Side-chain preferences of a minibinder against acylphosphatase

This site on acylphosphatase from Pseudomonadota poses a mixed chemical problem. A helix exposes aromatic and aliphatic side chains among charged ones, and the neighboring loops set hydrophobic groups beside an arginine and open backbone. A binder has to cover the nonpolar surface without stranding polar groups away from water. The candidate here is a helical minibinder of 89 residues. All structures and binding outcomes described are computational predictions, not measurements.

Target sequence: MARTVHVIVFGKVQGVGYRAWTEYKARMAGLSGWVRNRRDGTVEALFSGEPDVVDAMAQACSRGPRLSAVEDVVTTEREEEPAPGFQVLPTA

Starting binder sequence: RKLSKKQKKKLKKKLKKWLRKFLKKLGSSAAEIAEVDKQADFMVDNPSMSPSDFFDFAVDALGQPFSDAEVKRYKREFLKEYNRLRRAV

Predicted complex (target, then binder):
């Protein structure tokens, strides 16, 4: 009964360790999915796993790592279930 | 170049020794250093995480406010040492 959410993070979120922070937190929480930088300056992620854990991870994205300054987080429910594991994808 | 399990273990040991000394000099607490140790092990085990991204993330575990200039300087020192240690294993 996995839940999948797609997240777009706006603000000072690139070059501040956001992807490494996301990968570490998601893997420690047992989530599947991925994270990547977007060429428009945002960070994009997909989180899949236990619903409460996915929700907590999406909420954590509003704070982010200390060097970040998050302005907004857009979360969208998705039905896809990504492959097991969590990855950092190339910038898109 | 892909590291063997033995090379990863050696790199982790050397890197954490350097980090503990470095962070102690910066005034980091024992708890902060222990958290960075865990993050360093994670970085070595997960080659998709660059050492640059690791450093930016690791600053999050430290309670001290560093200036942008300090973060940049410490990051350069870290990357130089990481590269030296990685070549040596």
């Amino acid at each position: 009964m996995a839940r999948t959410v797609h997240v777009i993070v706006f603000g000072k979120v690139q070059g501040v360790g956001y992807r490494a922070w996301t990968e570490y937190k998601a893997r420690m929480a047992g989530l599947s999915g991925w994270v990547r930088n977007r060429r428009d300056g945002t960070v994009e992620a997909l989180f899949s796993g236990e619903p409460d854990v996915v929700d907590a991870m999406a909420q954590a994205c509003s704070r982010g790592p200390r060097l970040s300054a998050v302005e907004d987080v857009v979360t969208t429910e998705r039905e896809e279930e990504p492959a097991p594991g969590f990855q950092v994808l190339p910038t898109a | 170049r892909k590291l063997s399990k033995k090379q990863k273990k050696k790199l982790k040991k050397k890197l954490k020794k350097w980090l503990r000394k470095f962070l102690k000099k910066l005034g980091s607490s024992a708890a902060e250093i222990a958290e960075v140790d865990k993050q360093a092990d994670f970085m070595v085990d997960n080659p998709s995480m660059s050492p640059s991204d690791f450093f930016d993330f690791a600053v999050d575990a430290l309670g001290q406010p560093f200036s942008d200039a300090e973060v940049k300087r410490y990051k350069r020192e870290f990357l130089k040492e990481y590269n030296r240690l990685r070549r040596a294993v």

In the starting model, the binder's second helix brings Glu35, Gln39 and Phe42 around target Tyr24. On its third helix, Phe57 lies against the target helix, Asp53 pairs with target Arg19, and Asp56, Val59 and Asp60 face the target loops. Each variant makes one mutation in the parent sequence, meaning the best binder so far, and is judged against it.

Leucine in place of Val71, on the binder's fourth helix, is computed to be favorable. Valine has no stable contact with the target, whereas leucine just reaches target Leu67. The longer side chain may extend the hydrophobic edge of the interface or improve the binder's own packing. Leu71 enters the parent sequence.

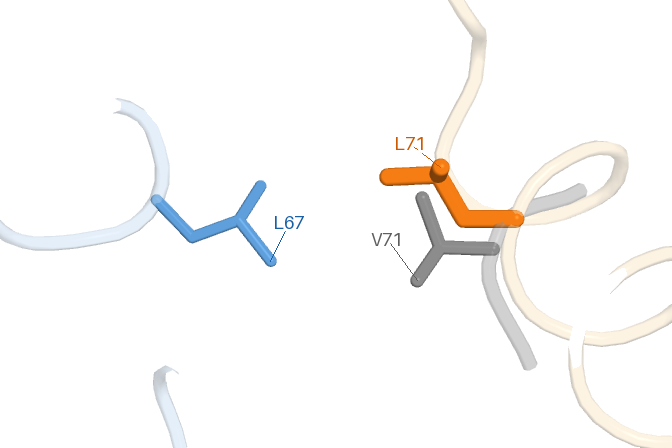
Leucine (orange) in place of binder Val71 (gray), with target Leu67 in blue. The close-ups each come from a single predicted structure, whose polar contacts are dashed; only those that persist from model to model count as bonds in the text.

Valine in place of Met49, in the loop between the binder's second and third helices, is computed to be unfavorable. Methionine rests against target Ala20, while valine only grazes Ala20 and Glu23. The short, branched side chain probably cannot span the gap, and a new hydrogen bond from the backbone of binder Val59 to target Arg66 does not compensate. Met49 stays.

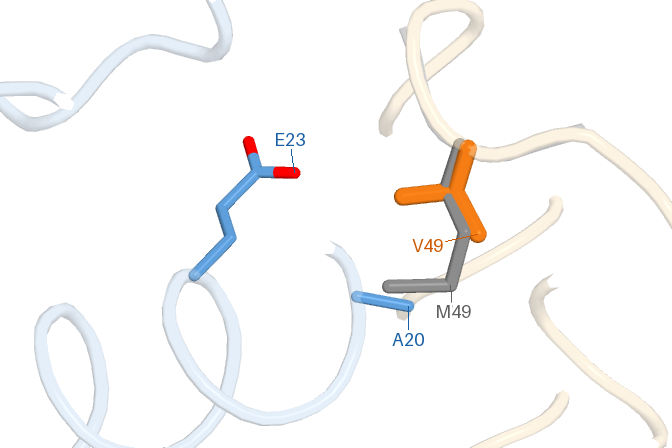
Valine in place of binder Met49, with target Ala20 and Glu23.

With histidine in place of Asp60, on the binder's third helix, the computed outcome is unfavorable. Aspartate lies against target Pro65 and Arg66 and hydrogen bonds to the Arg66 backbone. Histidine keeps only the packing against Arg66, and the backbone of binder Leu62 also loses its hydrogen bond to that arginine. A compact carboxylate seems to suit this loop better than a largely neutral ring, and the parent sequence is unchanged.

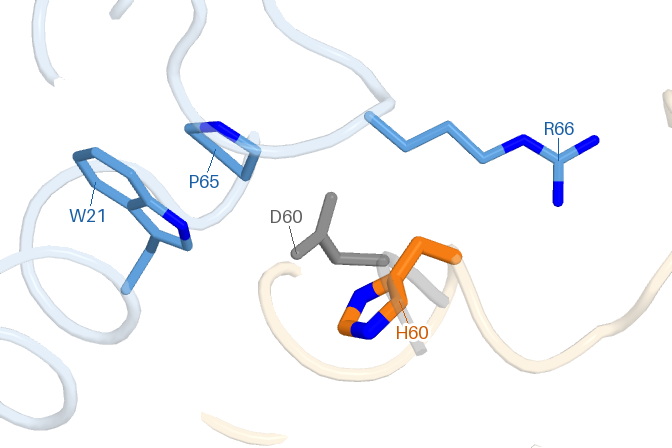
Histidine in place of binder Asp60, with target Trp21, Pro65 and Arg66.

Phenylalanine in place of Gln39, on the binder's second helix, is computed to be strongly unfavorable. Glutamine sits against target Tyr24, but the variant cannot be placed reliably on the target, so its contacts cannot be interpreted. Aromatic rings often pair well, though there may be no room for another beside this tyrosine. Gln39 is retained.

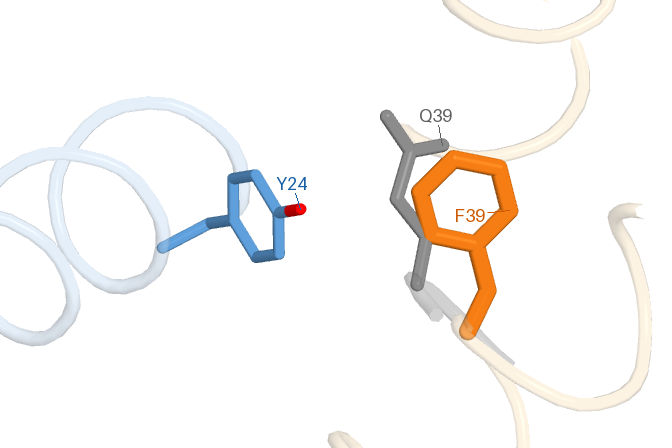
Phenylalanine in place of binder Gln39, with target Tyr24.

Methionine in place of Asp56, on the binder's third helix, gives an unfavorable prediction. In the parent sequence the aspartate contacts target Val16 and Leu67, and methionine keeps only Val16. Binder Val59 also trades its packing against target Arg66 for a backbone hydrogen bond. Having hydrophobic neighbors apparently does not ensure that a longer, greasier side chain will fit, and Asp56 remains.

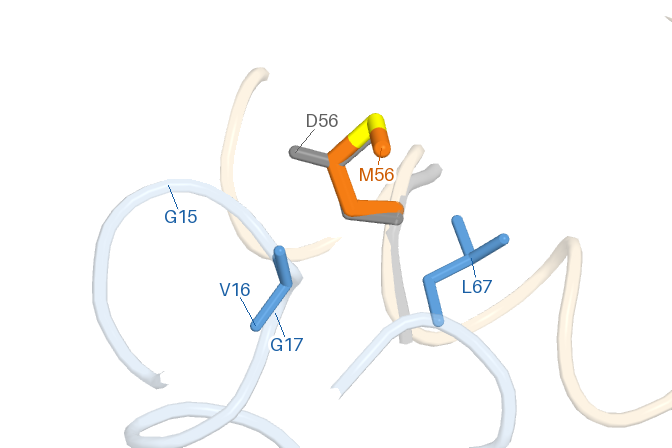
Methionine in place of binder Asp56, with target Gly15, Val16, Gly17 and Leu67.

Threonine in place of Gly63, in the loop after the binder's third helix, is computed to be strongly favorable. Both residues merely brush target Arg66, so the contacts do not explain the gain. Threonine allows fewer backbone conformations than glycine and might steady the loop that presents binder Leu62 to the target. Thr63 joins Leu71 in the parent sequence.

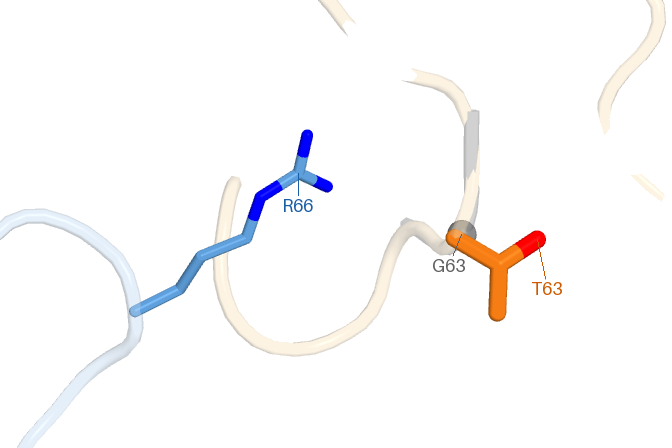
Threonine in place of binder Gly63, with target Arg66.

For leucine in place of Val59, on the binder's third helix, the computed effect is unfavorable. Valine nestles against target Arg66 and Leu67. Leucine still meets Leu67, but its packing against Arg66 gives way to a hydrogen bond from its own backbone. Since both side chains are hydrophobic, shape is the likelier cause, and the smaller valine is kept.

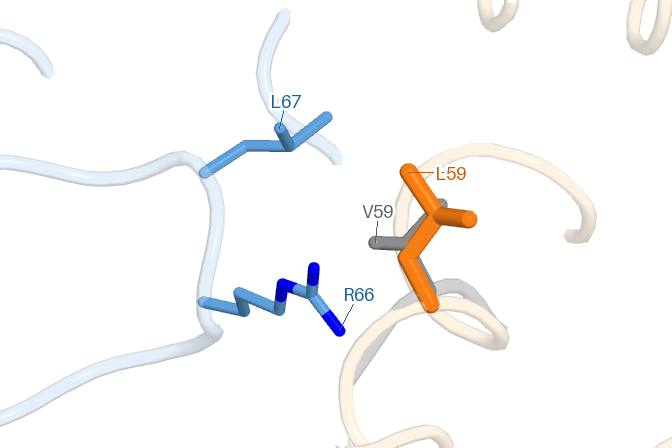
Leucine in place of binder Val59, with target Arg66 and Leu67.

Arginine in place of Lys38, on the binder's second helix, is computed to be markedly unfavorable. The charge is conserved, and either side chain makes only glancing contact with target Tyr24. Nothing in the contacts accounts for so large a penalty from so conservative a mutation. The parent sequence keeps its lysine.

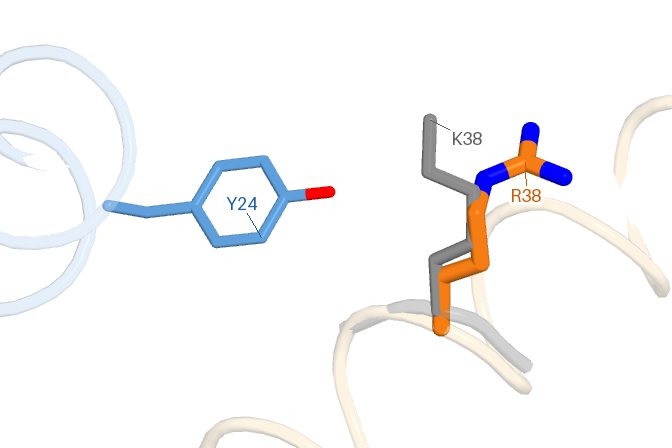
Arginine in place of binder Lys38, with target Tyr24.

Tryptophan in place of Phe57, on the binder's third helix, comes out as unfavorable in the prediction. Both rings lie against target Ala20, Trp21 and Tyr24. The difference appears nearby, where Tyr24 loses its hydrogen bond with binder Glu35 and its packing with binder Gln39. The bulkier indole may wedge the second helix away from the tyrosine. This mutation is not carried forward.

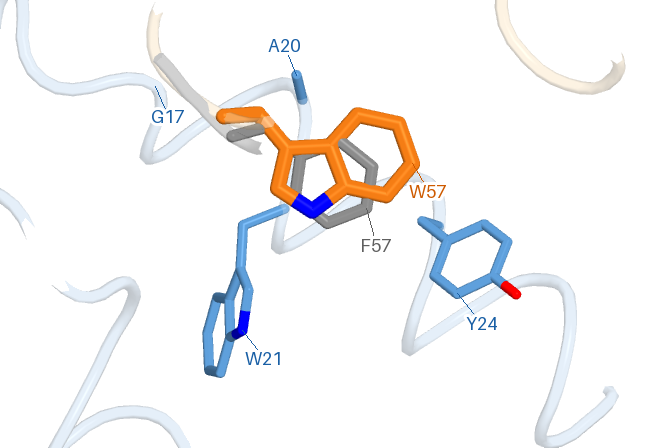
Tryptophan in place of binder Phe57, with target Gly17, Ala20, Trp21 and Tyr24.

Arginine in place of Leu71, on the binder's fourth helix, is computed to be highly unfavorable. Leucine lightly touches target Leu67, whereas the arginine variant has no dependable modelled arrangement on the target. Taken with the earlier comparison to valine, this suggests that the position needs a nonpolar side chain, perhaps as much for the binder's fold as for the interface. Leu71 stays.

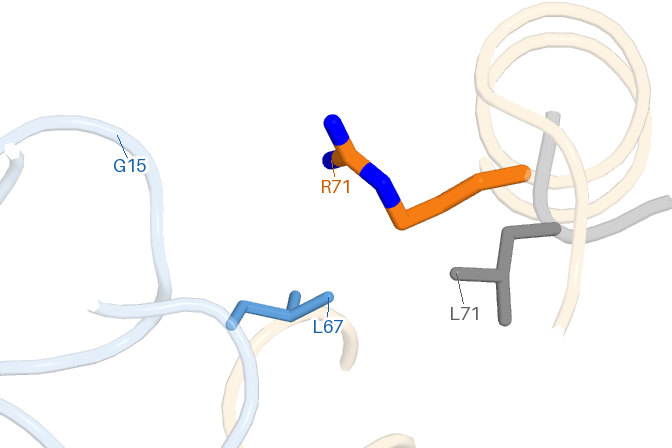
Arginine in place of binder Leu71, with target Gly15 and Leu67.

The variant with leucine in place of binder Asp60 is computed to be unfavorable. Leucine contacts target Pro65 and Leu67 and hydrogen bonds to Arg66 through its own backbone, but it lacks the aspartate's bond to the target backbone. The wider interface shifts too: binder Asn46 meets target Arg27, and binder Ser48 contacts target Val88 and bonds to its backbone. Meanwhile binder Glu35 releases target Tyr24, and binder Asp56 leaves target Val16 and Leu67. The aspartate, which is retained, may therefore help set the register of the whole binder.

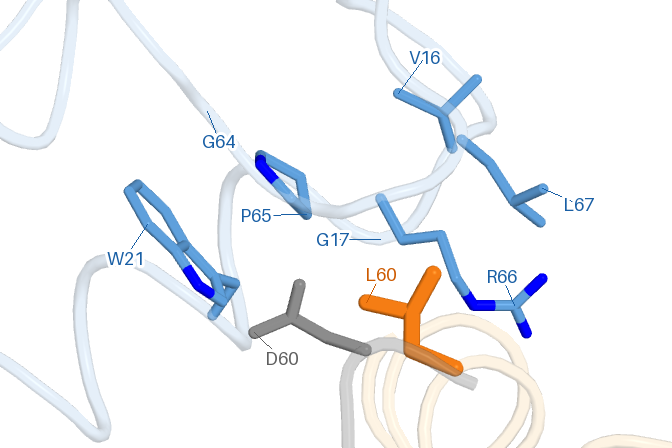
Leucine in place of binder Asp60, with target residues including Trp21, Pro65, Arg66 and Leu67.

With lysine in place of Phe42, on the binder's second helix, the prediction is strongly unfavorable. Phenylalanine spreads across target Glu23, Tyr24, Arg27 and Met28, and with lysine the binder's placement becomes uncertain. Lysine could in principle pair with Glu23, but it would give up a broad nonpolar face and bring positive charge near Arg27, which plausibly costs more. Phe42 remains.

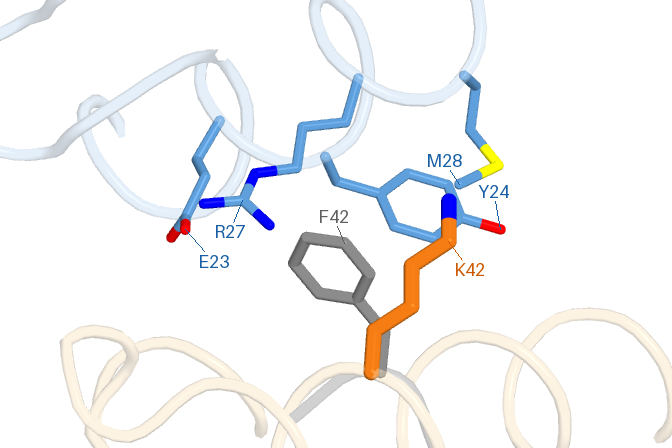
Lysine in place of binder Phe42, with the variant laid onto the earlier design's pose beside target Glu23, Tyr24, Arg27 and Met28.

Methionine in place of binder Phe57 is computed to be favorable. It covers the same target residues, Ala20, Trp21 and Tyr24, while binder Asp60 gains packing against Trp21 and binder Asp53 loses its salt bridge to target Arg19. The order here is methionine, then phenylalanine, then tryptophan, suggesting that a slim, flexible hydrophobe fits among the target's rings better than another ring does. Met57 becomes part of the parent sequence.

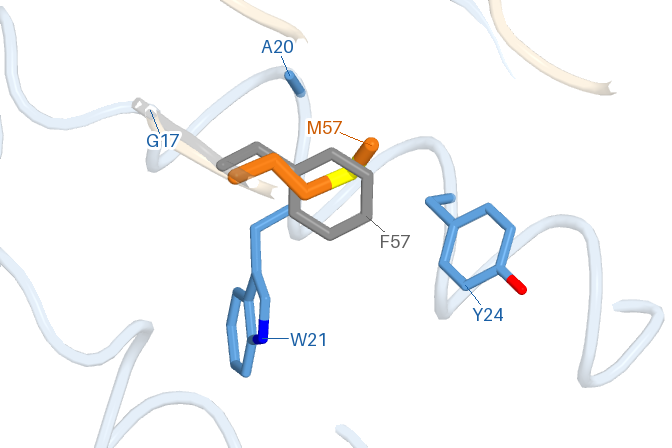
Methionine in place of binder Phe57, with target Gly17, Ala20, Trp21 and Tyr24.

Phenylalanine in place of binder Asp60 is computed to be very unfavorable. In this parent sequence the aspartate lies against target Trp21, Pro65 and Arg66, hydrogen bonds to Trp21 and the Arg66 backbone, and forms a salt bridge with target Arg63. Phenylalanine contacts only target Leu67. Binder Asp56 and Val59 both lose that leucine, and Val59 also loses Arg66. A large nonpolar ring cannot make the carboxylate's polar interactions and probably displaces its neighbors as well. Asp60 is kept.

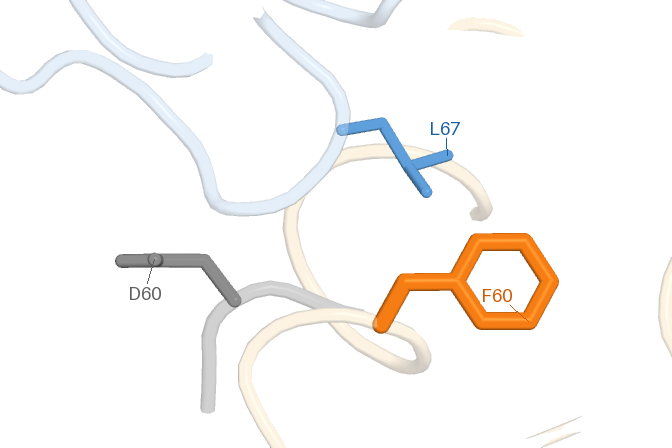
Phenylalanine in place of binder Asp60, with the old binder laid onto the new pose beside target Leu67.

For phenylalanine in place of Leu62, in the loop after the binder's third helix, the computed result is strongly unfavorable. The backbone hydrogen bond to target Arg66 survives, but binder Asp60 no longer rests against target Trp21. That change hardly explains the size of the penalty, although the ring might disturb how the loop sits on the binder itself. Leu62 stays.

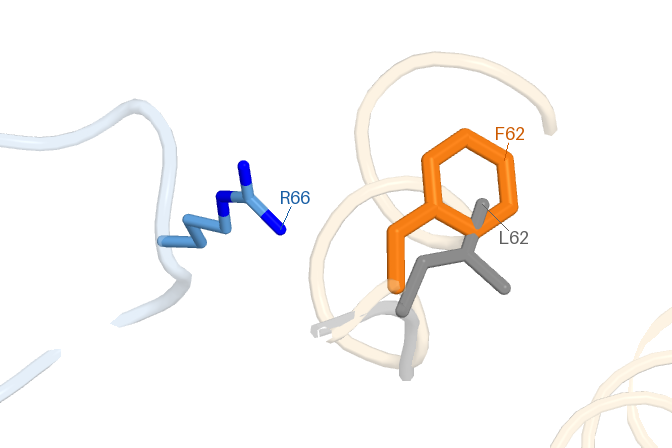
Phenylalanine in place of binder Leu62, with target Arg66.

Alanine in place of binder Gln39 is computed to be sharply unfavorable. Alanine still contacts target Tyr24, and the only loss is the packing of binder Asp60 against target Arg66, so the contacts explain little. Because phenylalanine also fares badly here, glutamine's particular combination of length and polarity may be what matters. The parent sequence keeps it.

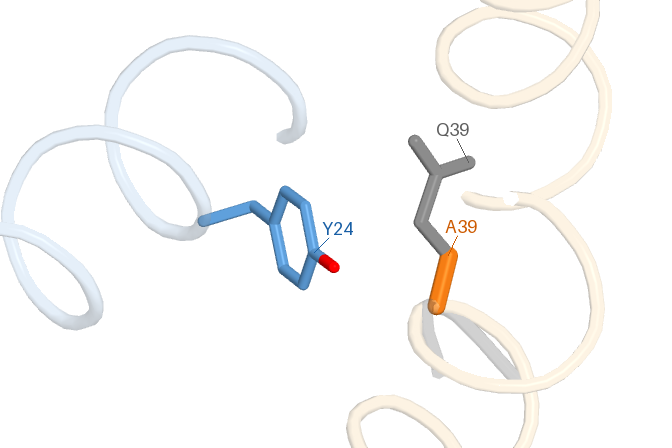
Alanine in place of binder Gln39, with target Tyr24.

The best design of the series carries methionine in place of Phe57, threonine in place of Gly63 and leucine in place of Val71. It is computed to be far more favorable than the starting binder, and its interface is predicted with confidence.

Final binder sequence: RKLSKKQKKKLKKKLKKWLRKFLKKLGSSAAEIAEVDKQADFMVDNPSMSPSDFFDMAVDALTQPFSDAELKRYKREFLKEYNRLRRAV

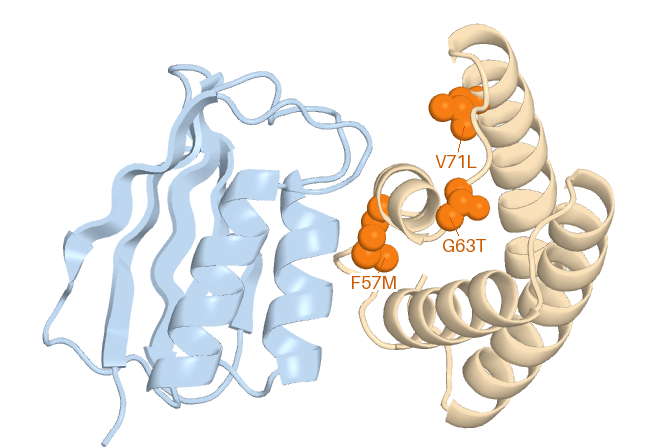
The whole final complex, with the target in pale blue, the binder in pale orange and the side chains that differ from the start as orange spheres.

Against the target helix, the predictions favor closely fitted nonpolar cover with a polar rim. That means a broad ring at binder position 42 over target Glu23, Tyr24, Arg27 and Met28, a flexible methionine at binder position 57 against target Ala20, Trp21 and Tyr24, and methionine's reach at binder position 49. Binder Gln39 and Glu35 complete the setting of target Tyr24, and binder Asn46 hydrogen bonds to target Arg27.

Against the target loops, they favor aspartate at binder position 60, where it can engage target Trp21, Arg63 and the Arg66 backbone, supported by the binder's compact Asp56 and Val59. The backbones of binder Leu62 and Gln64 also hold target Arg66. Threonine at binder position 63 and leucine at 71 are preferred despite minimal contact.

The predictions argue against replacing the carboxylate at binder position 60, adding bulk at 39, 57, 59 or 62, shortening 39 or 49, using methionine at 56 or arginine at 38, and putting positive charge at 42 or 71. In these models, the site rewards matching shape and well-placed polar groups more than added hydrophobic bulk.